This site posed a problem of mixed chemistry: a mostly helical surface on which acidic, basic, polar and aromatic side chains lay close together, all to be matched by the loops of one antibody Fv. The target was a bacterial DUF3791 domain-containing protein. Nothing was measured experimentally; all structures and binding effects were computational predictions.

Target: MTNEMKFFLFLIERYAAAKDRLTGDVLREWDERGVTQRIFNNYETYHQERLENAFEDIDSLLTTGRHAW

Starting design: VH: QVQLVQSGAEVKKPGASVKVSCKASGFTITDYYIHWVRQAPGQRLEWMGWIDPEYDFAIYDAKFQGRVTITRDTSASTAYMELSSLRSEDTAVYYCARFELSDPDSEVWGQGTLVTVSS VL: DIVMTQSPDSLAVSLGERATINCKSSQSLYNSNYKKNYLAWYQQKPGQPPKLLIYWASTRASGVPDRFSGSGSGTDFTLTISSLQAEDVAVYYCKQNLYDYTFGGGTKVEIK

Modelled complex:
Amino acid sequence: MTNEMKFFLFLIERYAAAKDRLTGDVLREWDERGVTQRIFNNYETYHQERLENAFEDIDSLLTTGRHAW
Amino acid sequence: QVQLVQSGAEVKKPGASVKVSCKASGFTITDYYIHWVRQAPGQRLEWMGWIDPEYDFAIYDAKFQGRVTITRDTSASTAYMELSSLRSEDTAVYYCARFELSDPDSEVWGQGTLVTVSS
Amino acid sequence: DIVMTQSPDSLAVSLGERATINCKSSQSLYNSNYKKNYLAWYQQKPGQPPKLLIYWASTRASGVPDRFSGSGSGTDFTLTISSLQAEDVAVYYCKQNLYDYTFGGGTKVEIK
Repeated sequence: MTNEMKFFLFLIERYAAAKDRLTGDVLREWDERGVTQRIFNNYETYHQERLENAFEDIDSLLTTGRHAW
Repeated sequence: QVQLVQSGAEVKKPGASVKVSCKASGFTITDYYIHWVRQAPGQRLEWMGWIDPEYDFAIYDAKFQGRVTITRDTSASTAYMELSSLRSEDTAVYYCARFELSDPDSEVWGQGTLVTVSS
Repeated sequence: DIVMTQSPDSLAVSLGERATINCKSSQSLYNSNYKKNYLAWYQQKPGQPPKLLIYWASTRASGVPDRFSGSGSGTDFTLTISSLQAEDVAVYYCKQNLYDYTFGGGTKVEIK
């Protein structure tokens, strides 16, 4: 398993836990909103950030289509 | 003041393991990823991996996968790096560091720990 | 894997003169989402950890003297010390942080 995939699984699990949601439901929403690949590819930034900052950015992508920062 | 303080120098034989500690003071260790970077004499720095101390989740560079383990004890505000099956080419100074992309000015390095592997 | 190549390996510069250090990456370090080049410069003196000088290719870290500047984008980057001081004798490293972390081979700067 690549570092990108390890981190993505960690990120979505932590995001789902922070939102009190099932990881499968979060993934389904990300897929429906067309952001799953963008979040995965943003490993470049997210692996260097605190998770809370990554969560803020993901929420911005979901609500506005833009990065929070 | 914010700092990372590492354990002292180690001398090891080939085939042994070494565990280096990195104690955080002046900040909450679970708020930051802790990285490990090494530098062999006269050579460039090599990134080894990082840990999220809050969730005990670590990522390793492929070069060290299978030999390195990064752990932590949050009650001691300390991260650890353990390298197994030591070889002479593992002789290096090992650093812990706090990196932050959104606030690069907050970057902090430990003082370094010399690990010497010799027969 | 991103390969980082520095040049020269060493250079000698008279006090008060300009030192120029180059760093090349095997692929672009530009992140189009954040419009930043993920390239940093470090100074390292004997027996000390590296010290961050420049991040995002051209942003000077807090407390770093104005004589240090970074430029470039994509694959080609330059660290310039406009007027070399005695305390600037060190090894300088570039680092990419686009995909994990890779440091350059270093450039040793000495007083001529």

HC and LC mark the binder's heavy and light chains, each numbered sequentially. Residues without a chain label belong to the target, and replacements are always in the binder.

## Candidate 1

LC Y38L replaced a CDR-L1 tyrosine that hydrogen-bonded to T45. Its predicted effect on binding was neutral, and the starting design remained the current lead. The leucine only grazed Q48, so the bond to T45 was probably dispensable.

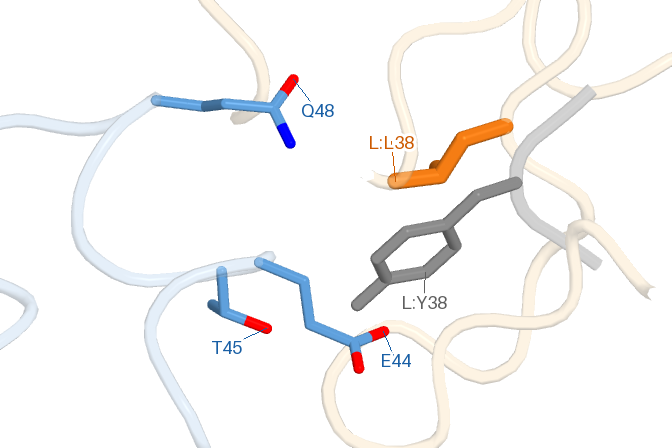
LC Y38L is shown near E44, T45 and Q48, with the old side chain gray, the new one orange and target residues blue. Dashes in these pictures mark polar contacts in a single prediction; the text follows the consensus of the predictions, so the two can differ.

## Candidate 2

HC D52R + LC L98M changed a CDR-H2 aspartate touching F10 and a CDR-L3 leucine resting against E44. Against the current lead, this candidate lost on predicted affinity. The arginine formed a salt bridge with E52, while the methionine hardly reached E44. The new charge pair may not have repaid the lost packing.

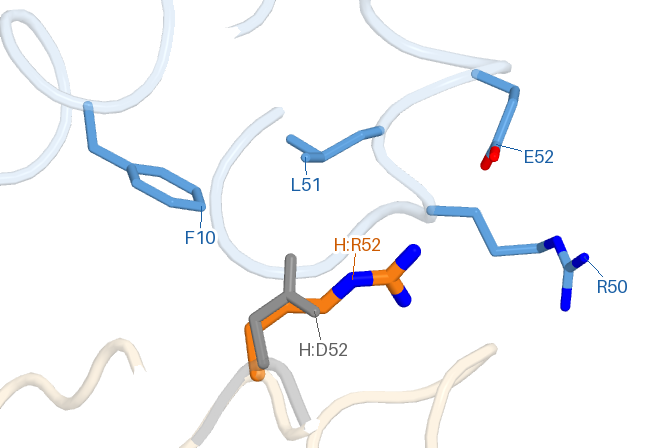
HC D52R is shown with F10, R50, L51 and E52.

## Candidate 3

HC Y55F + LC N97T altered a CDR-H2 tyrosine lying against F10, R14 and L51, and a CDR-L3 asparagine hydrogen-bonded to Q48 through side chain and backbone. The binder was then predicted to bind far less tightly. Phenylalanine kept the ring contacts, but threonine kept only the backbone bond. A weaker hold on Q48 was one plausible cause.

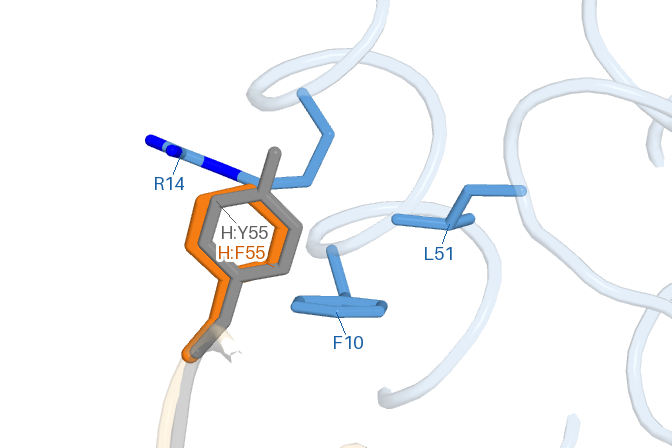
HC Y55F is shown with F10, R14 and L51.

## Candidate 4

HC F57Y + LC Y101N replaced a CDR-H2 ring nestled against K6, F7 and F10 and a CDR-L3 ring touching Q48. In the calculations, the pair appeared to compromise binding severely. No reliable complex emerged, so there were no contacts to explain the loss.

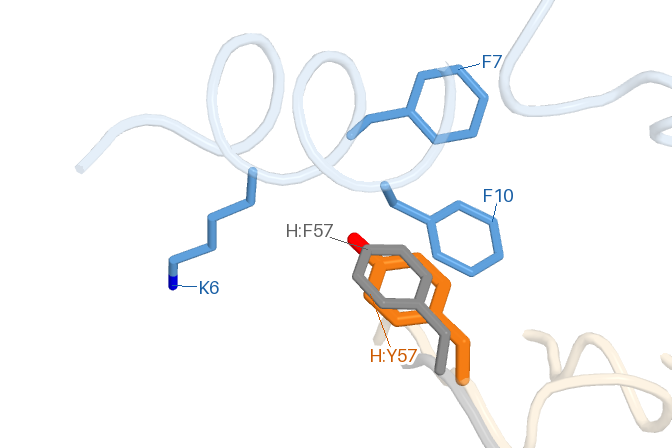
The site of HC F57Y is shown with K6, F7 and F10.

## Candidate 5

HC E54K reversed the charge of a CDR-H2 glutamate sitting close to E52. The computed effect on binding was favorable, and this candidate became the current lead. The lysine formed a salt bridge with E52. With no other contact changing, the gain most likely came from turning repulsion into attraction.

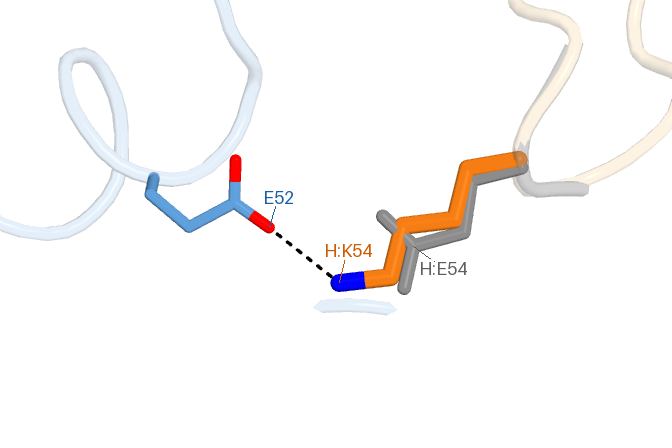
HC E54K is shown with E52.

## Candidate 6

HC Y55L + LC L98Y exchanged the tyrosine against F10, R14 and L51 for leucine, and the leucine against E44 for tyrosine. This candidate lost heavily to the current lead on predicted affinity. The complex could not be modelled with confidence, leaving it unclear whether the missing ring or the added one was responsible.

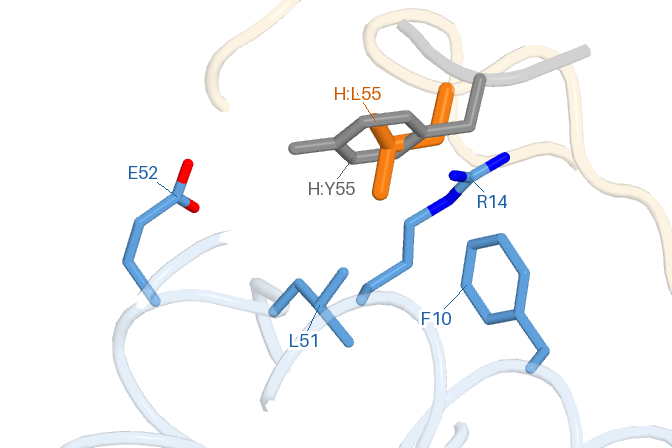
The site of HC Y55L is shown with F10, R14, L51 and E52.

## Candidate 7

HC D52N + LC Y99D changed the aspartate touching F10 and a CDR-L3 tyrosine that hydrogen-bonded to E4 and leaned on Y43. Following these replacements, much weaker binding was expected. The asparagine still touched F10, but the new aspartate gave up the bond to E4 and sat beside E44. Repulsion between carboxylates probably contributed, although HC D52N could have shared the blame.

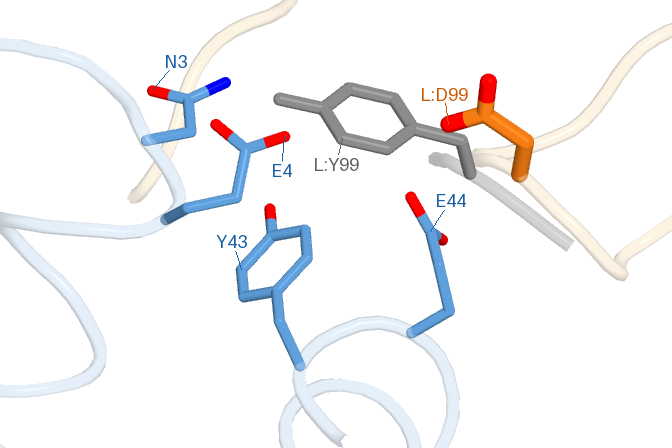
LC Y99D is shown with N3, E4, Y43 and E44.

## Candidate 8

HC Y33H + HC L101I replaced a CDR-H1 tyrosine bonded to the backbone of E49 and a CDR-H3 leucine that touched Q48 and shared a backbone hydrogen bond with it. The pair appeared to boost predicted binding greatly and was carried into the current lead.

The histidine only brushed H47, Q48 and E49, and the isoleucine touched Q48 without the backbone bond. Elsewhere, HC Y55 gained a hydrogen bond to E52, the LC L98 backbone gained one to H47, and HC E100 no longer lay close to the like-charged E49. The benefit may thus have come from a resettled interface, and neither replacement could be credited alone.

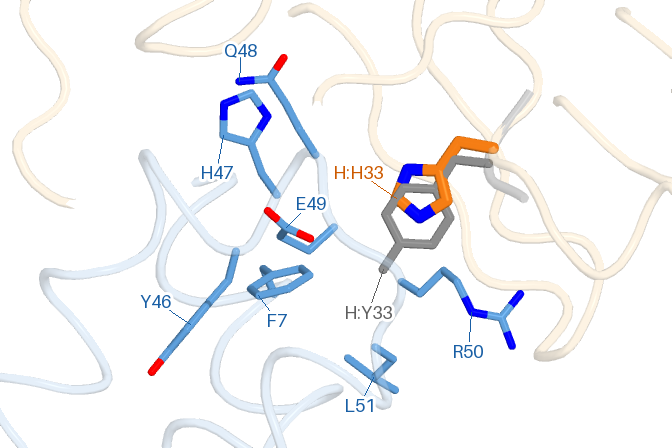
HC Y33H is shown with target residues including H47, Q48 and E49.

## Candidate 9

LC Y38L + LC Y99R changed one tyrosine now touching Q48 and another that contacted E4 and Y43. The predicted effect was favorable, and both replacements entered the current lead. The leucine made only slight contact, whereas the arginine formed salt bridges with E4 and E44. Since LC Y38L alone had been neutral in an earlier background, the arginine was the likelier contributor. Positive charge between glutamates also fitted the poor showing of the candidate with aspartate here.

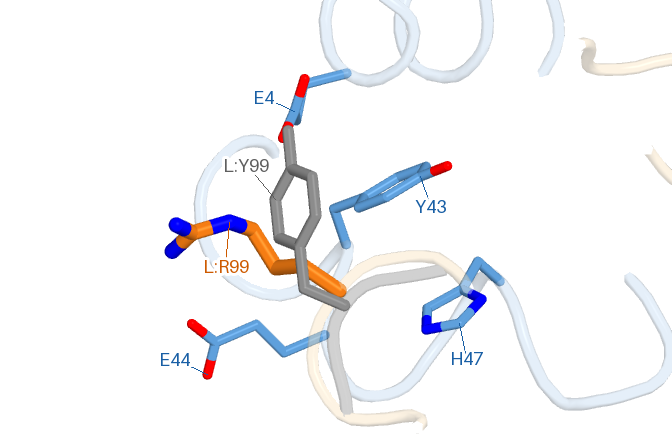
LC Y99R is shown with E4, Y43, E44 and H47.

## Candidate 10

HC Y55F + LC N31H altered the tyrosine now bonded to E52 and a CDR-L1 asparagine bonded to T45 and the backbone of E44. Against the current lead, predicted affinity fell sharply. Phenylalanine stayed against F10, R14 and L51 but lost E52; histidine kept the bond to T45 but not that to E44. Either missing hydrogen bond could have mattered.

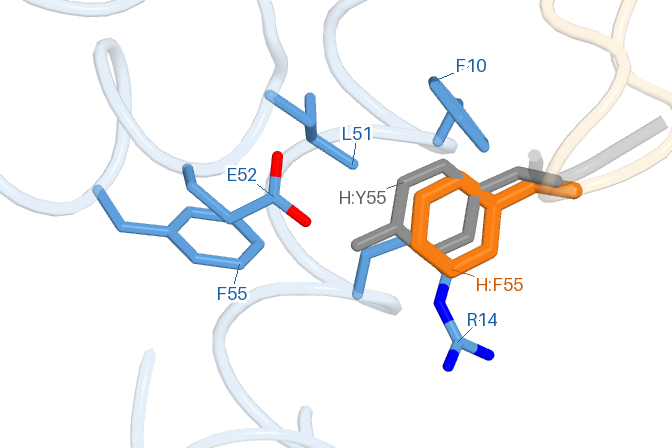
HC Y55F is shown with F10, R14, L51, E52 and F55.

## Candidate 11

LC L98I replaced the leucine that rested against E44 and bonded to H47 through its backbone. The binder was predicted to bind about as tightly as the current lead, which was retained. Isoleucine preserved both interactions, suggesting that a similarly sized aliphatic side chain served equally well.

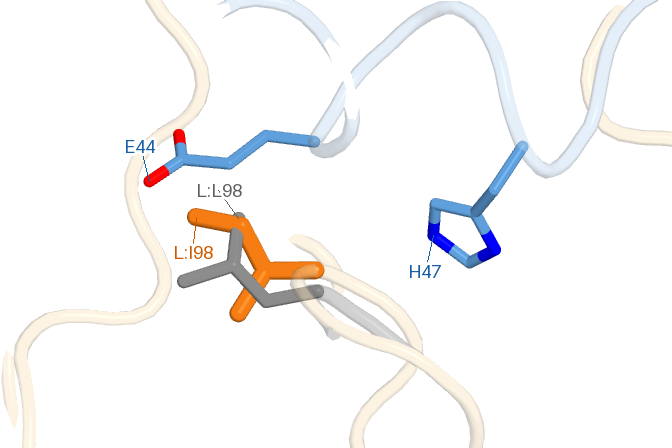
LC L98I is shown with E44 and H47.

## Candidate 12

HC I59F enlarged a CDR-H2 residue in contact with N3 and K6. The replacement appeared to compromise computed binding severely. The ring touched N3 and Y43 but left K6, and hydrogen bonds to H47 and E44 disappeared elsewhere. Its bulk probably nudged the binder out of position.

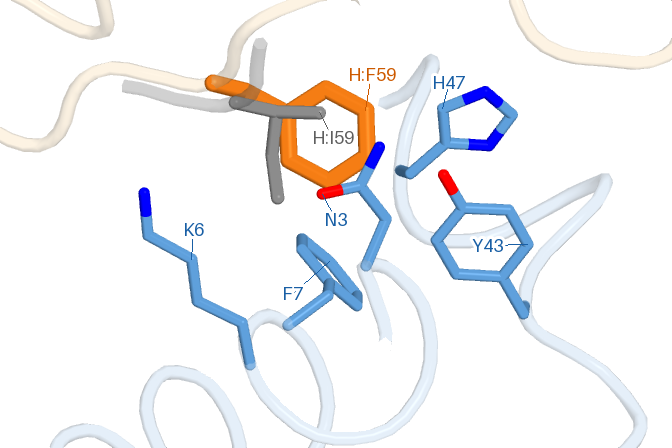
HC I59F is shown with N3, K6, F7, Y43 and H47.

## Candidate 13

LC N97F + LC D100Q changed two CDR-L3 residues: the asparagine bonded to H47 and Q48, and an aspartate bonded to N3 and Y43. The predicted effect was unfavorable. Phenylalanine retained only the backbone bond to Q48, and glutamine held Y43 but lost N3. Thinning this polar network likely cost more than new bonds to Q48 from neighboring residues returned.

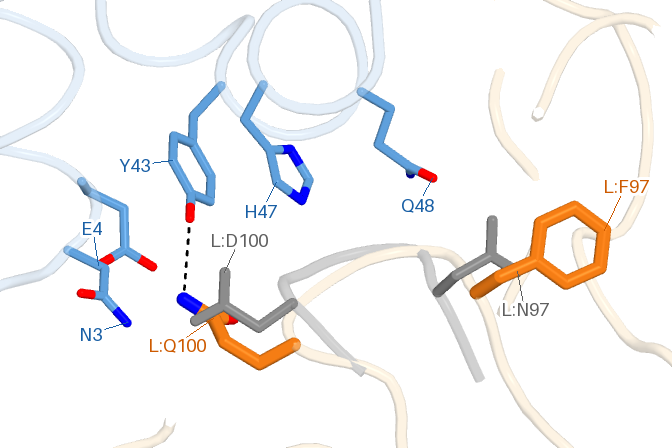
LC N97F + LC D100Q is shown with N3, E4, Y43, H47 and Q48.

## Candidate 14

HC D52N + LC D100Y replaced one aspartate now only skimming F10 and L51 and another bonded to N3 and Y43. This candidate lost to the current lead by a wide margin in predicted affinity. The asparagine's contacts were unchanged, while the tyrosine kept Y43, gained H47 and, like glutamine before it, lost N3. These contacts did not readily explain so large a drop.

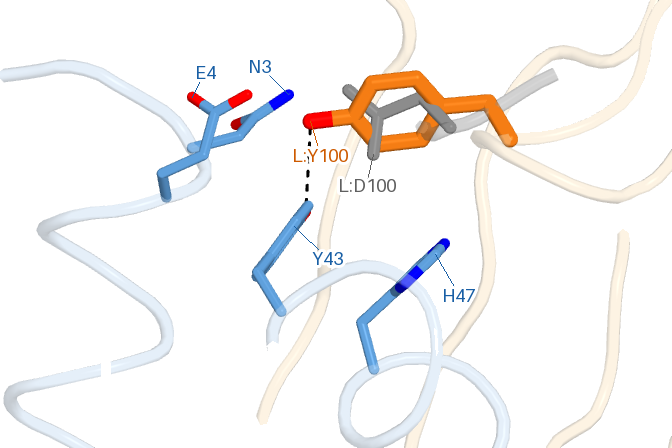
LC D100Y is shown with N3, E4, Y43 and H47.

## Candidate 15

LC N31G + LC Y34F changed the CDR-L1 asparagine bonded to E44 and T45 and a nearby tyrosine bonded to E49 and the backbone of T45. Afterward, the binder was expected to bind less tightly. Glycine scarcely touched E44, and phenylalanine made only a backbone bond to it. Removing the amide and hydroxyl probably loosened the loop's grip around T45.

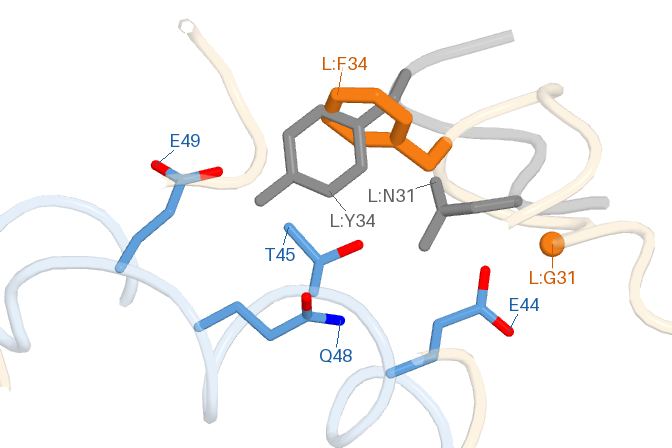
LC N31G + LC Y34F is shown with E44, T45, Q48 and E49.

## Candidate 16

LC N31V + LC Y34F changed the same asparagine and tyrosine, the partners of E44, T45 and E49. In the model, the pair appeared to weaken binding greatly. Valine made only glancing contact with E44 and T45, phenylalanine shifted to W69, and HC E100 again approached E49. Nonpolar side chains seemed poor substitutes for hydrogen bonding here, and branched valine may have been harder to accommodate than glycine.

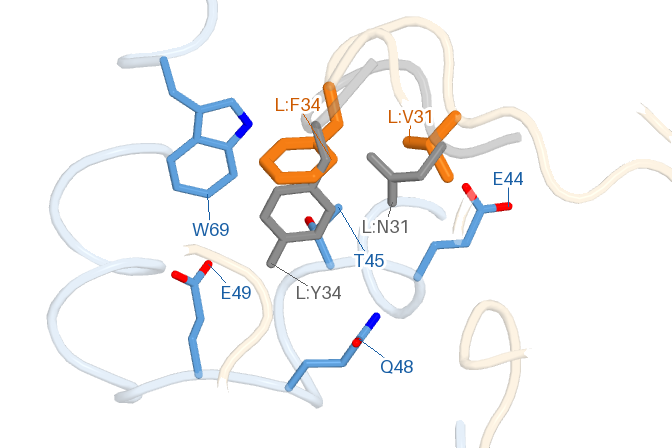
LC N31V + LC Y34F is shown with E44, T45, Q48, E49 and W69.

## What the target wanted

The best design was candidate 9, carrying HC Y33H + HC E54K + HC L101I + LC Y38L + LC Y99R. It was predicted to bind far better than the starting design, with a confidently modelled interface.

Final design: VH: QVQLVQSGAEVKKPGASVKVSCKASGFTITDYHIHWVRQAPGQRLEWMGWIDPKYDFAIYDAKFQGRVTITRDTSASTAYMELSSLRSEDTAVYYCARFEISDPDSEVWGQGTLVTVSS VL: DIVMTQSPDSLAVSLGERATINCKSSQSLYNSNYKKNLLAWYQQKPGQPPKLLIYWASTRASGVPDRFSGSGSGTDFTLTISSLQAEDVAVYYCKQNLRDYTFGGGTKVEIK

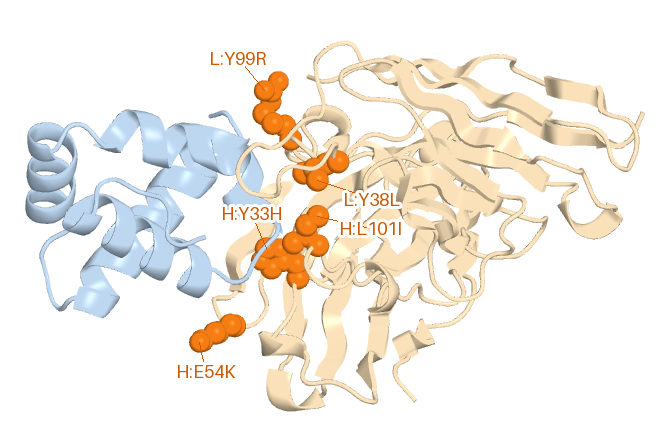
The whole final complex is shown with the target pale blue, the binder pale orange and side chains that differ from the start as orange spheres.

The predictions favored positive charge facing the target's glutamates: lysine at HC 54 for E52 and, less directly established, arginine at LC 99 for E4 and E44. A salt bridge alone was no guarantee, as the candidate with HC D52R showed. Histidine at HC 33 and isoleucine at HC 101 were favored as a pair near H47 and Q48.

They also favored keeping the aromatic HC Y55 and HC F57 over the patch around F10, and the hydrogen-bonding LC N31, LC Y34, LC N97 and LC D100 along N3 and the stretch from Y43 to E49. Those preferences came from paired replacements, so individual contributions remained uncertain. LC 38 tolerated leucine, and LC 98 accepted leucine or isoleucine.

The predictions argued against acidic side chains beside the glutamates, a bulky ring at HC 59, and stripping polar groups from the light-chain network.